An antibody Fv against a bacterial GIY-YIG nuclease family protein

The surface that this antibody comes to cover is built mostly from the target's strands, together with a short connecting loop and a few helical residues. It presents a mixture of aromatic, aliphatic, polar and charged groups. The target is a bacterial protein of the GIY-YIG nuclease family, and the sequence used may be one domain of it.

Target sequence: MSTQVKIGDRTFSCVKLSEANFKDIAAVYVILCVEKGGSWTVLDVGQSGEVGTRINSHDRQSCWESNCTNKNIWVCVYPMPSSQYSKDDRTQFESFLRKKYNPPCGER

The binder is an Fv of 228 residues, with these starting heavy-chain and light-chain variable domains: VH: EVQLVESGGGLVQPGGSLRLSCATSGYTYRLNSMHWVRQAPGKGLEWVASIDLVYGEINYNQRFKGRFTISLDKSKRTAYLQMNSLRAEDTAVYYCASNAKDGLDYWGQGTLVTVSS VL: DIQMTQSPSSLSASVGDRVTITCRASQSVIKFGENFLHWYQQKPGKAPKVLISYASSLQSGVPSRFSGSGSGTDFTLTISSLQPEDFATYYCQHFGISTYTFGQGTKVEIK

Here is the predicted structure of the unmutated complex.
């Protein structure tokens, strides 16, 4: 079940990590730890030309889980299709979000 | 045992300004946000503004756009509501409240603002 | 912005009566798989307090005669056997991510 969340003044579509089934589209993604009250913290930010494949990777999931003790992890996606955005545009937006939220997981 | 104490209410003329304060005390492991909620005499509760305590995100009830400003001084553990261009219909008790787990878990006792000539 | 409409605006009932208060949201209040709707009780001269969180979770210390039900847009607060201390005004609230709208309130008076 998806939820719309405003992150960095843009609307992201979010689903629980265990229920994620994104198409491989070009996008920026944000990984949230969600508390019962609906407040959230940012665990990670990334970008990919194939976001579905990227999210199914296990590389960073152990970091997400160790930084979210309640294990309520959500994946948020903001599509940036190549017909409208370059990889540089995605990278700039990713960088902006990393500076704003200072996530504990992920490297550039 | 979180305590919230509002101050700064009083009588002000239309068009005037007033700054309300909400001091917090006690152990506050996980306050997620601070809110201002008002209640005009004999009327219902009206949410005014909030500030998120993790990232500092601010949200306003659109009815007060441009007239009211919420802010936070973390060093004093105090939230503020700056109210400008006050009108008679802004006369109300102003509560501060905070979210920890289940809605607005903690409330102050309120401070009265009266806008009258 | 989401709008919250309570019904009735006021009611008068006797001790022991079953009381039902409804709350309708203009949009679904479901976020992150939960109903972000809370019920508050406010007695005269006092700050409000949370009675029921997430549509149906009774807060600690709240009598079991209070219950909440509903999902999405339509919600109900029920008092199964009204007591004299239940004279108060009741509010629903959408506790959203960027807006936190209250219903207009329901005043419950004891006959």
């Amino acid at each position: 079940m998806s939820t719309q969340v405003k992150i960095g003044d843009r609307t992201f579509s979010c689903v629980k990590l265990s229920e994620a089934n994104f198409k491989d589209i070009a996008a920026v993604y944000v990984i949230l730890c969600v508390e019962k009250g609906g407040s959230w913290t940012v665990l990670d930010v990334g970008q990919s030309g194939e976001v579905g494949t990227r999210i199914n990777s296990h590389d960073r999931q152990s970091c997400w889980e160790s930084n979210c003790t309640n294990k309520n992890i959500w994946v948020c996606v903001y599509p940036m299709p190549s017909s409208q955005y370059s990889k540089d545009d995605r990278t700039q937006f990713e960088s902006f979000l990393r500076k704003k939220y200072n996530p504990p997981c992920g490297e550039r | 045992e979180v305590q919230l104490v509002e101050s700064g209410g009083g009588l002000v003329q239309p068009g005037g300004s007033l700054r309300l304060s909400c001091a917090t005390s006690g152990y506050t492991y996980r306050l997620n946000s601070m809110h201002w909620v008002r209640q005009a005499p004999g009327k219902g509760l009206e949410w005014v503004a909030s500030i998120d305590l993790v990232y500092g995100e601010i949200n306003y009830n659109q009815r007060f756009k441009g007239r009211f400003t919420i802010s936070l001084d973390k060093s004093k553990r105090t939230a503020y509501l700056q109210m400008n261009s006050l009108r008679a219909e802004d006369t109300a008790v102003y509560y501060c409240a905070s979210n920890a787990k289940d809605g607005l878990d903690y409330w102050g006792q309120g401070t009265l603002v009266t806008v009258s000539s | 912005d989401i709008q919250m409409t309570q019904s009735p605006s006021s009611l008068s009932a006797s001790v022991g009566d079953r009381v039902t208060i409804t709350c309708r949201a203009s949009q679904s209040v479901i976020k992150f798989g939960e109903n972000f709707l809370h019920w508050y009780q406010q007695k005269p001269g006092k700050a409000p307090k949370v009675l029921i969180s997430y549509a149906s979770s009774l807060q600690s210390g709240v009598p079991s005669r209070f219950s909440g039900s509903g999902s999405g847009t339509d919600f109900t607060l029920t008092i199964s056997s009204l007591q004299p201390e239940d004279f108060a005004t009741y509010y629903c609230q959408h506790f959203g991510i960027s807006t936190y709208t209250f219903g207009q309130g329901t005043k419950v008076e004891i006959k």

Residues are numbered sequentially along each chain, without an antibody numbering scheme. All structures and binding changes described here are computed predictions, not experimental observations. Each step mutates the running best and is compared with it. The starting design has no dependable modelled position on the target, so its contacts cannot be described.

Step 1 makes light-chain Ile30Phe, in CDR-L1. Think of it as a downgrade to predicted binding. A branched aliphatic side chain becomes a larger, flat ring, but neither version of the antibody is placed reliably enough to show why that costs anything. The starting design remains the running best.

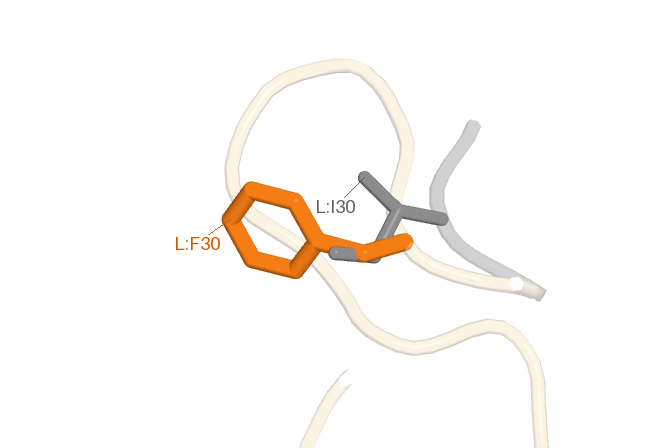
Light-chain Ile30Phe, with the old binder laid onto the new pose, shows the old side chain in gray and the new in orange; target residues, blue in these close-ups, are here too distant to be drawn. The close-ups each come from a single predicted structure, whose polar contacts are dashed; some don't hold up in repeat predictions, and the text doesn't count them.

Step 2 is light-chain Glu34Lys, and computed binding deteriorates versus the running best. The mutation reverses a charge in CDR-L1 while keeping a long, flexible side chain. With the docking uncertain before and after, the loss cannot be traced to any charged partner on the target. Glutamate stays.

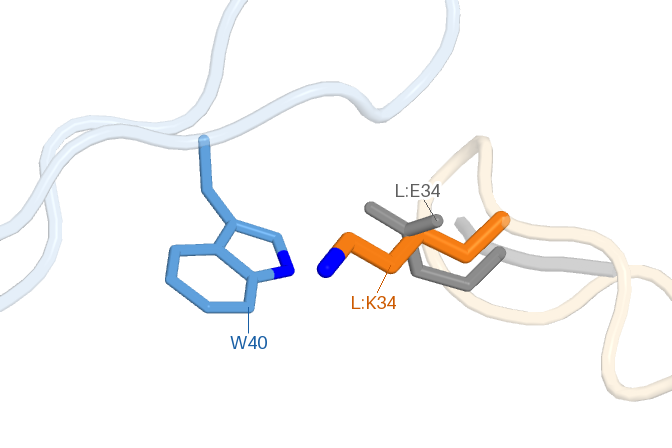
Light-chain Glu34Lys is shown with target Trp40, the old binder laid onto the new pose.

Step 3 pairs heavy-chain Tyr55Phe, in CDR-H2, with light-chain Phe32Leu, in CDR-L1. This variant's predicted grip on the target is looser than before. One mutation removes a hydroxyl, and the other exchanges a ring for a smaller aliphatic group. There are no trustworthy contacts to divide the loss between them, and both are dropped.

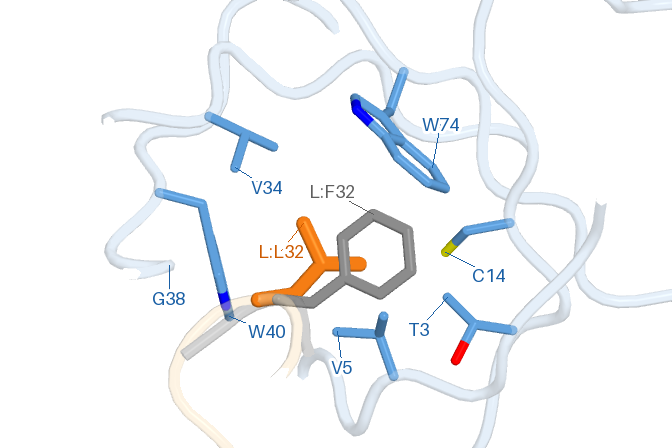
Light-chain Phe32Leu is shown with target residues including Val5, Val34, Trp40 and Trp74, the old binder laid onto the new pose.

Step 4 combines light-chain Ile30Val and Gly33Phe. In this variant, the binder's modelled hold on the target is weaker. Valine trims a carbon from one CDR-L1 side chain, while phenylalanine adds bulk and restricts the backbone at a former glycine. Either could alter the loop, but the placement remains unresolved and offers no explanation. Neither is kept.

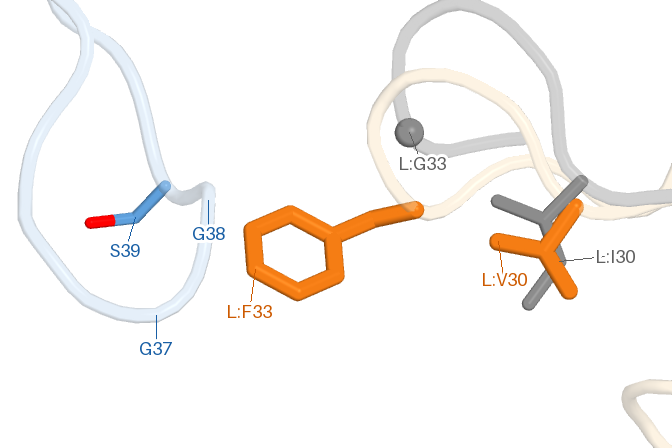
Light-chain Gly33Phe and Ile30Val are shown with target Gly37, Gly38 and Ser39, the old binder laid onto the new pose.

Step 5, heavy-chain Tyr55Ile, leaves predicted affinity diminished versus the running best. Isoleucine is hydrophobic but lacks tyrosine's ring and hydroxyl, so hydrophobicity alone appears insufficient at this CDR-H2 position. That inference has no reliable complex behind it. The starting design still stands.

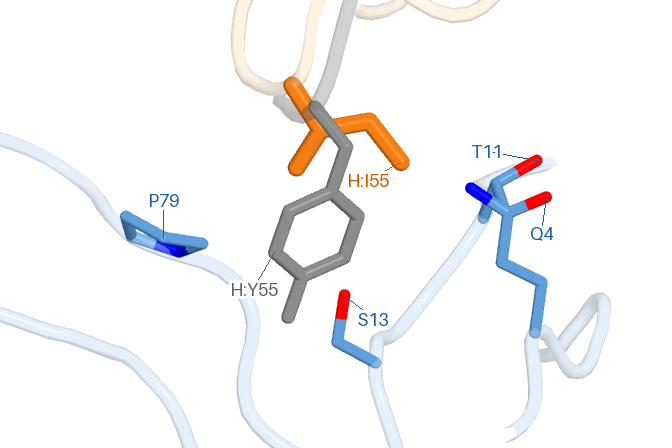
Heavy-chain Tyr55Ile is shown with target Gln4, Thr11, Ser13 and Pro79, the old binder laid onto the new pose.

Step 6 makes light-chain Phe32Glu and Phe36Tyr. Think of the pair as a downgrade to expected binding. One CDR-L1 ring gives way to a carboxylate, which is costly to bury, and another gains a hydroxyl. The antibody again finds no well-defined position, so contacts cannot say which mutation is responsible. The pair is set aside.

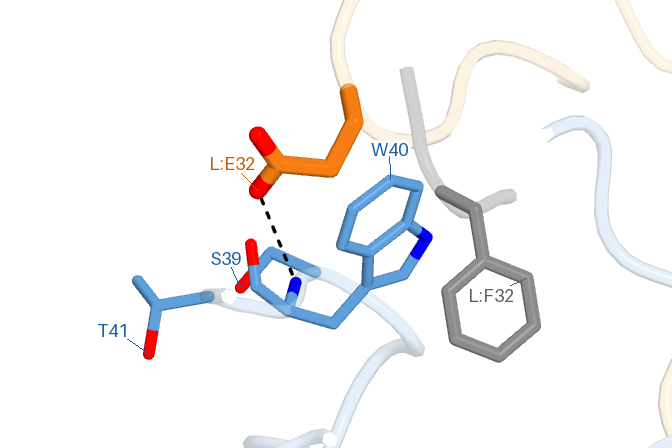
Light-chain Phe32Glu is shown with target Ser39, Trp40 and Thr41, the old binder laid onto the new pose.

Step 7 joins heavy-chain Glu57Asp with light-chain Phe36Tyr, and predicted binding improves over the running best. The modelled complex is now well defined. In CDR-H2, heavy-chain Asp57 forms a salt bridge with Lys100 on a target helix. Light-chain Tyr36 lies against target Gly37 and Gly38 and hydrogen bonds to the backbone of target Lys36 and Gly38.

Glycines leave a loop's backbone accessible, which plausibly suits a flat ring tipped with a hydroxyl. Aspartate keeps glutamate's charge on a shorter, less mobile arm. Neither mutation is tested alone, so the credit belongs to the pair, and the same tyrosine was part of a losing combination in step 6. Both enter the running best.

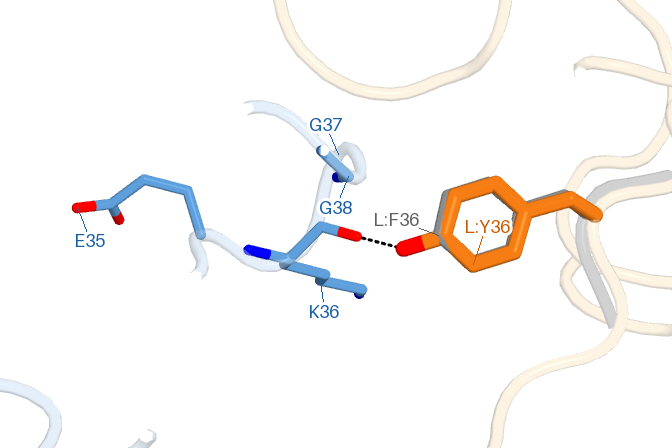
Light-chain Phe36Tyr is shown with target Glu35, Lys36, Gly37 and Gly38.

Step 8 introduces heavy-chain Tyr55Pro and light-chain Phe32Tyr. The variant's computed grip is far looser than before. In the running best, heavy-chain Tyr55 rests against target Trp40, Thr41, Val42 and Tyr101 and hydrogen bonds to the Val42 backbone. Light-chain Phe32 nestles among target Val5, Val34, Trp40 and Trp74. After the mutations, the antibody can no longer be placed with confidence. Proline cannot supply tyrosine's aromatic face, and a new hydroxyl may be unwelcome in the hydrophobic patch, so either could contribute. Both are discarded.

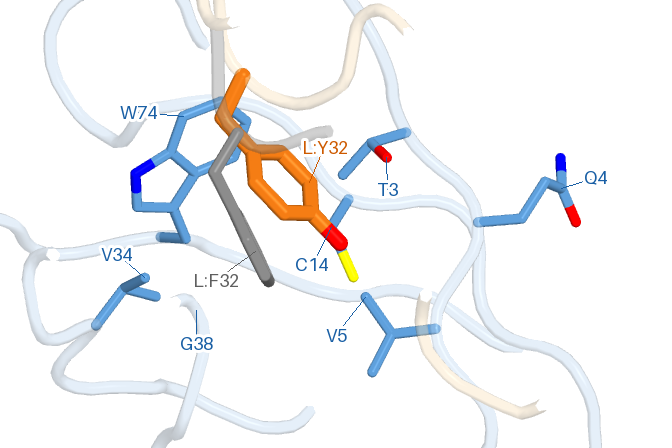
Light-chain Phe32Tyr is shown with target residues including Thr3, Val5, Val34 and Trp74, the variant laid onto the earlier design's pose.

Step 9 makes light-chain Ile30Trp and Tyr36Asn. In this variant, the binder's predicted hold is weaker. Light-chain Ile30 has no persistent target contact to lose, whereas Tyr36 covers the target's glycine pair and bonds to the loop backbone. The variant's docking becomes uncertain. Asparagine can form hydrogen bonds but may be too short to replace tyrosine, although the bulky tryptophan could also disturb CDR-L1. The step 7 design remains the running best.

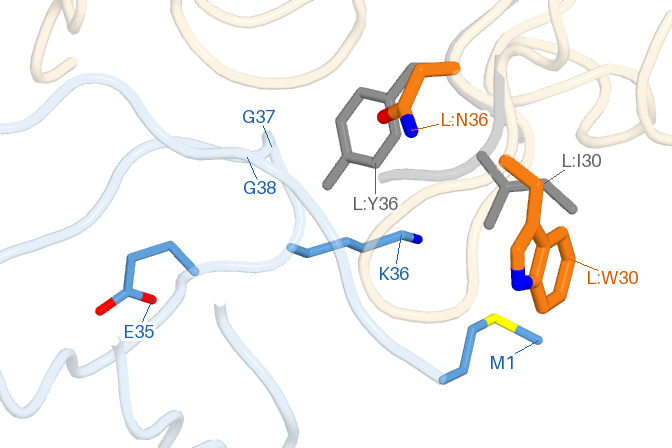
Light-chain Tyr36Asn and Ile30Trp are shown with target Met1 and Glu35 through Gly38, the variant laid onto the earlier design's pose.

Step 10, heavy-chain Val54Lys, leaves predicted affinity greatly improved over the running best. Valine at this CDR-H2 position makes no lasting contact, while lysine reaches Thr41 on a target strand and packs against it. Elsewhere, heavy-chain Asp57 gains a hydrogen bond to target Tyr101, and heavy-chain Asn32 loses one to target Ser39. No salt bridge appears for the lysine, so its reach and a small resettling of the interface may matter more than its charge. These modest changes only partly explain so large a gain. Lys54 is carried forward.

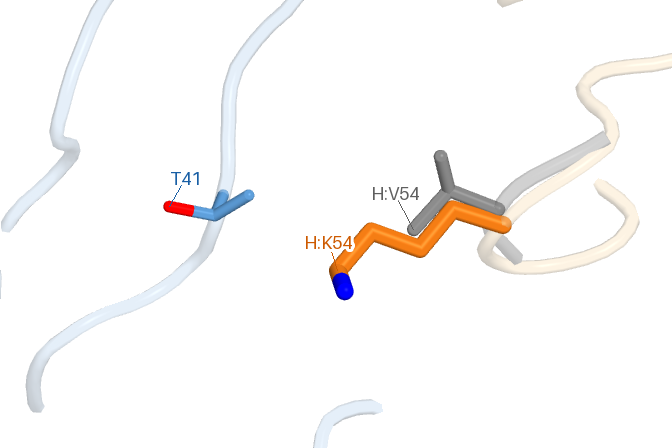
Heavy-chain Val54Lys is shown with target Thr41.

Step 11 pairs heavy-chain Tyr55Val with heavy-chain Lys101Leu, in CDR-H3. Think of this as a large downgrade to modelled binding. Heavy-chain Lys101 only grazes target Lys36 and Gly37, whereas Tyr55 spans the target's Trp40 to Val42 strand and its helical Tyr101. The variant has no dependable placement. Valine's inability to span that surface is the likelier cause, though the pairing leaves this unproven. Neither mutation is kept.

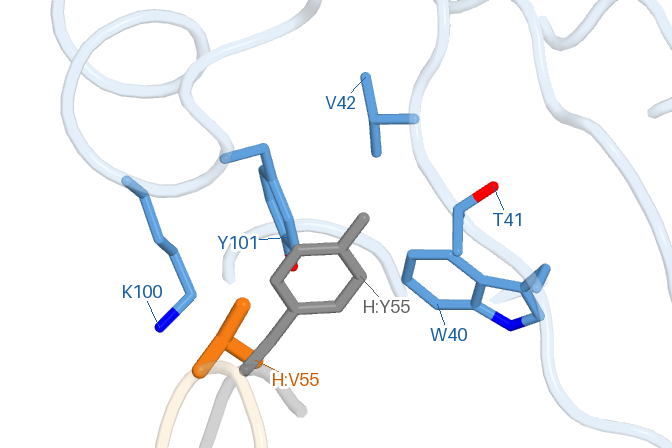
Heavy-chain Tyr55Val is shown with target Trp40, Thr41, Val42, Lys100 and Tyr101.

Step 12 makes heavy-chain Tyr55Lys. The variant's predicted grip is much looser than before. Tyrosine's packing and its bond to the target Val42 backbone give way to an ill-defined complex, and here a single mutation is responsible. Lysine has length but no broad, rigid face. Together with the earlier replacements, this suggests that the site prefers tyrosine's particular shape and polarity. Tyrosine stays.

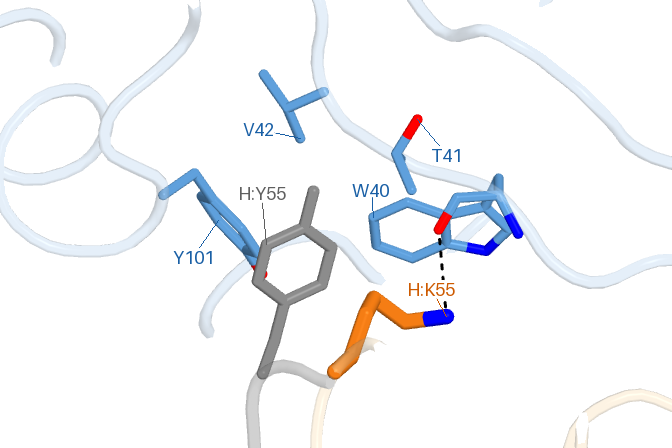
Heavy-chain Tyr55Lys is shown with target Trp40, Thr41, Val42 and Tyr101.

Step 13 combines heavy-chain Asn32Lys, in CDR-H1, with light-chain Gly33Asp. In this variant, the binder's computed hold is stronger. Heavy-chain Lys32 keeps asparagine's contact with target Ser39 and adds a salt bridge to target Glu35. Light-chain Gly33 only brushed target Thr3 and Trp74, whereas aspartate packs against Trp74, and the neighbouring light-chain Phe32 gains packing with Thr3. The aspartate also lies near target Glu19, a potentially repulsive pairing. The new bridge and packing presumably outweigh that cost, but the two mutations' shares cannot be separated. Both join the running best.

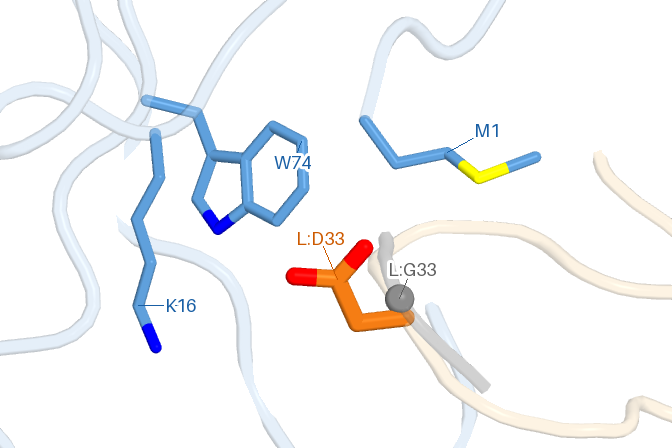
Light-chain Gly33Asp is shown with target Met1, Lys16 and Trp74.

Step 14 makes heavy-chain Tyr55Pro and light-chain Phe95Pro, and predicted binding deteriorates sharply versus the running best. Light-chain Phe95, in CDR-L3, has only a glancing contact with target Gly37, while heavy-chain Tyr55 has its broad packing and backbone hydrogen bond. No reliable arrangement survives the mutations. Losing the tyrosine could be enough, given step 12, though either proline might also distort its loop. Both are rejected.

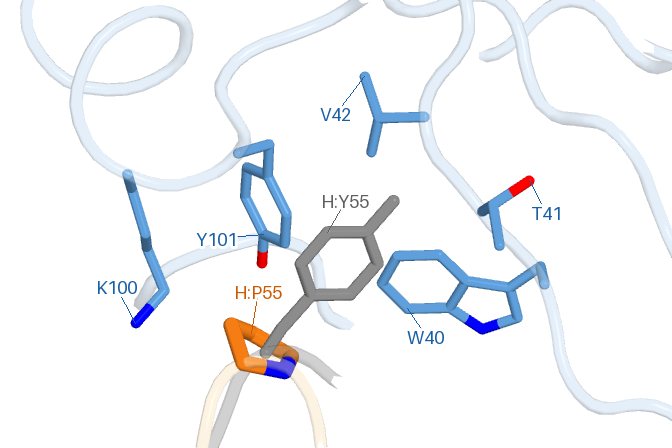
Heavy-chain Tyr55Pro is shown with target Trp40, Thr41, Val42, Lys100 and Tyr101.

Step 15, heavy-chain Asp57Tyr, leaves expected affinity diminished versus the running best. Tyrosine retains a hydrogen bond to target Tyr101 and packs against target Trp40, Lys100 and Tyr101, but the salt bridge to Lys100 is gone. Heavy-chain Tyr55 also loses its packing with target Val42, as does light-chain Ile97 with target Val5. The added ring apparently does not repay the lost charge pair and the disturbance elsewhere. Aspartate is retained.

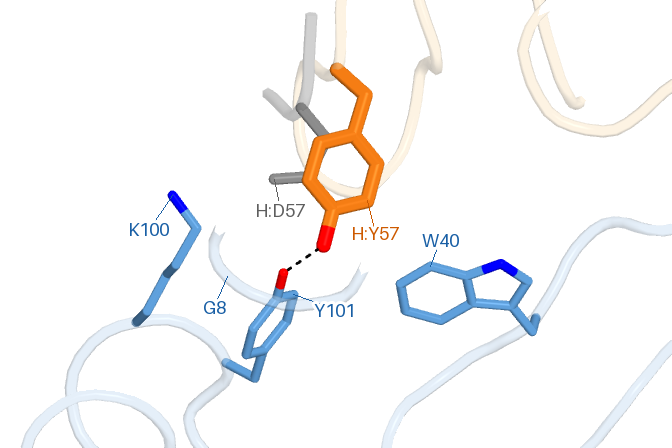
Heavy-chain Asp57Tyr is shown with target Gly8, Trp40, Lys100 and Tyr101.

The best design overall is the one from step 13, carrying heavy-chain Asn32Lys, Val54Lys and Glu57Asp with light-chain Gly33Asp and Phe36Tyr. It is predicted to bind far better than the start, and its interface is modelled with confidence.

Final sequences: VH: EVQLVESGGGLVQPGGSLRLSCATSGYTYRLKSMHWVRQAPGKGLEWVASIDLKYGDINYNQRFKGRFTISLDKSKRTAYLQMNSLRAEDTAVYYCASNAKDGLDYWGQGTLVTVSS VL: DIQMTQSPSSLSASVGDRVTITCRASQSVIKFDENYLHWYQQKPGKAPKVLISYASSLQSGVPSRFSGSGSGTDFTLTISSLQPEDFATYYCQHFGISTYTFGQGTKVEIK

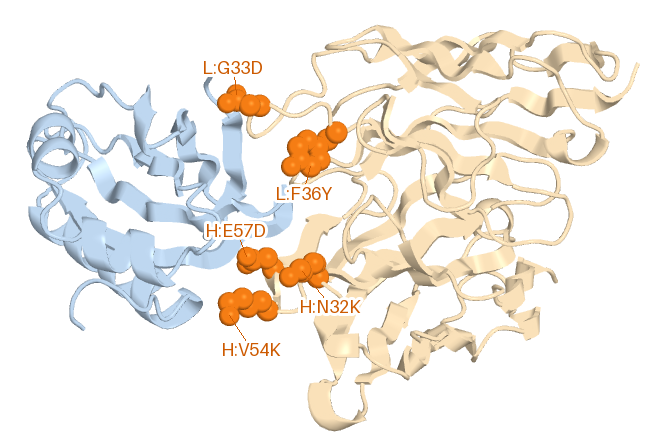
The whole final complex shows the target in pale blue and the binder in pale orange, with side chains that differ from the start as orange spheres.

Against this target, the predictions favor an interface built on aromatic side chains. Heavy-chain Tyr55 covers target Trp40 through Val42 and Tyr101 and bonds to the strand's backbone. Light-chain Phe32 occupies the hydrophobic patch of target Val5, Val34, Trp40 and Trp74, while its own backbone bonds to target Thr3. Light-chain Tyr36 and the unmutated light-chain Tyr54 lie on the target's glycine loop, bonding in the final model to the backbone of Gly38 and Gly37 respectively. Light-chain Lys31, Asp33 and Ile97 add packing against target Thr3, Trp74 and Val5, in that order.

Around these, the predictions favor a short acid at heavy-chain 57 for target Lys100 and Tyr101, a lysine at heavy-chain 32 for target Glu35, and a lysine at heavy-chain 54 that reaches target Thr41, the only gain isolated to one mutation. They argue most clearly against replacing heavy-chain Tyr55, and also against trading the heavy-chain Asp57 salt bridge for aromatic bulk. Replacing light-chain Phe32, shortening light-chain Tyr36, enlarging light-chain Ile30 and reversing the charge of light-chain Glu34 all look unfavorable too, although that evidence comes from paired mutations or uncertain complexes.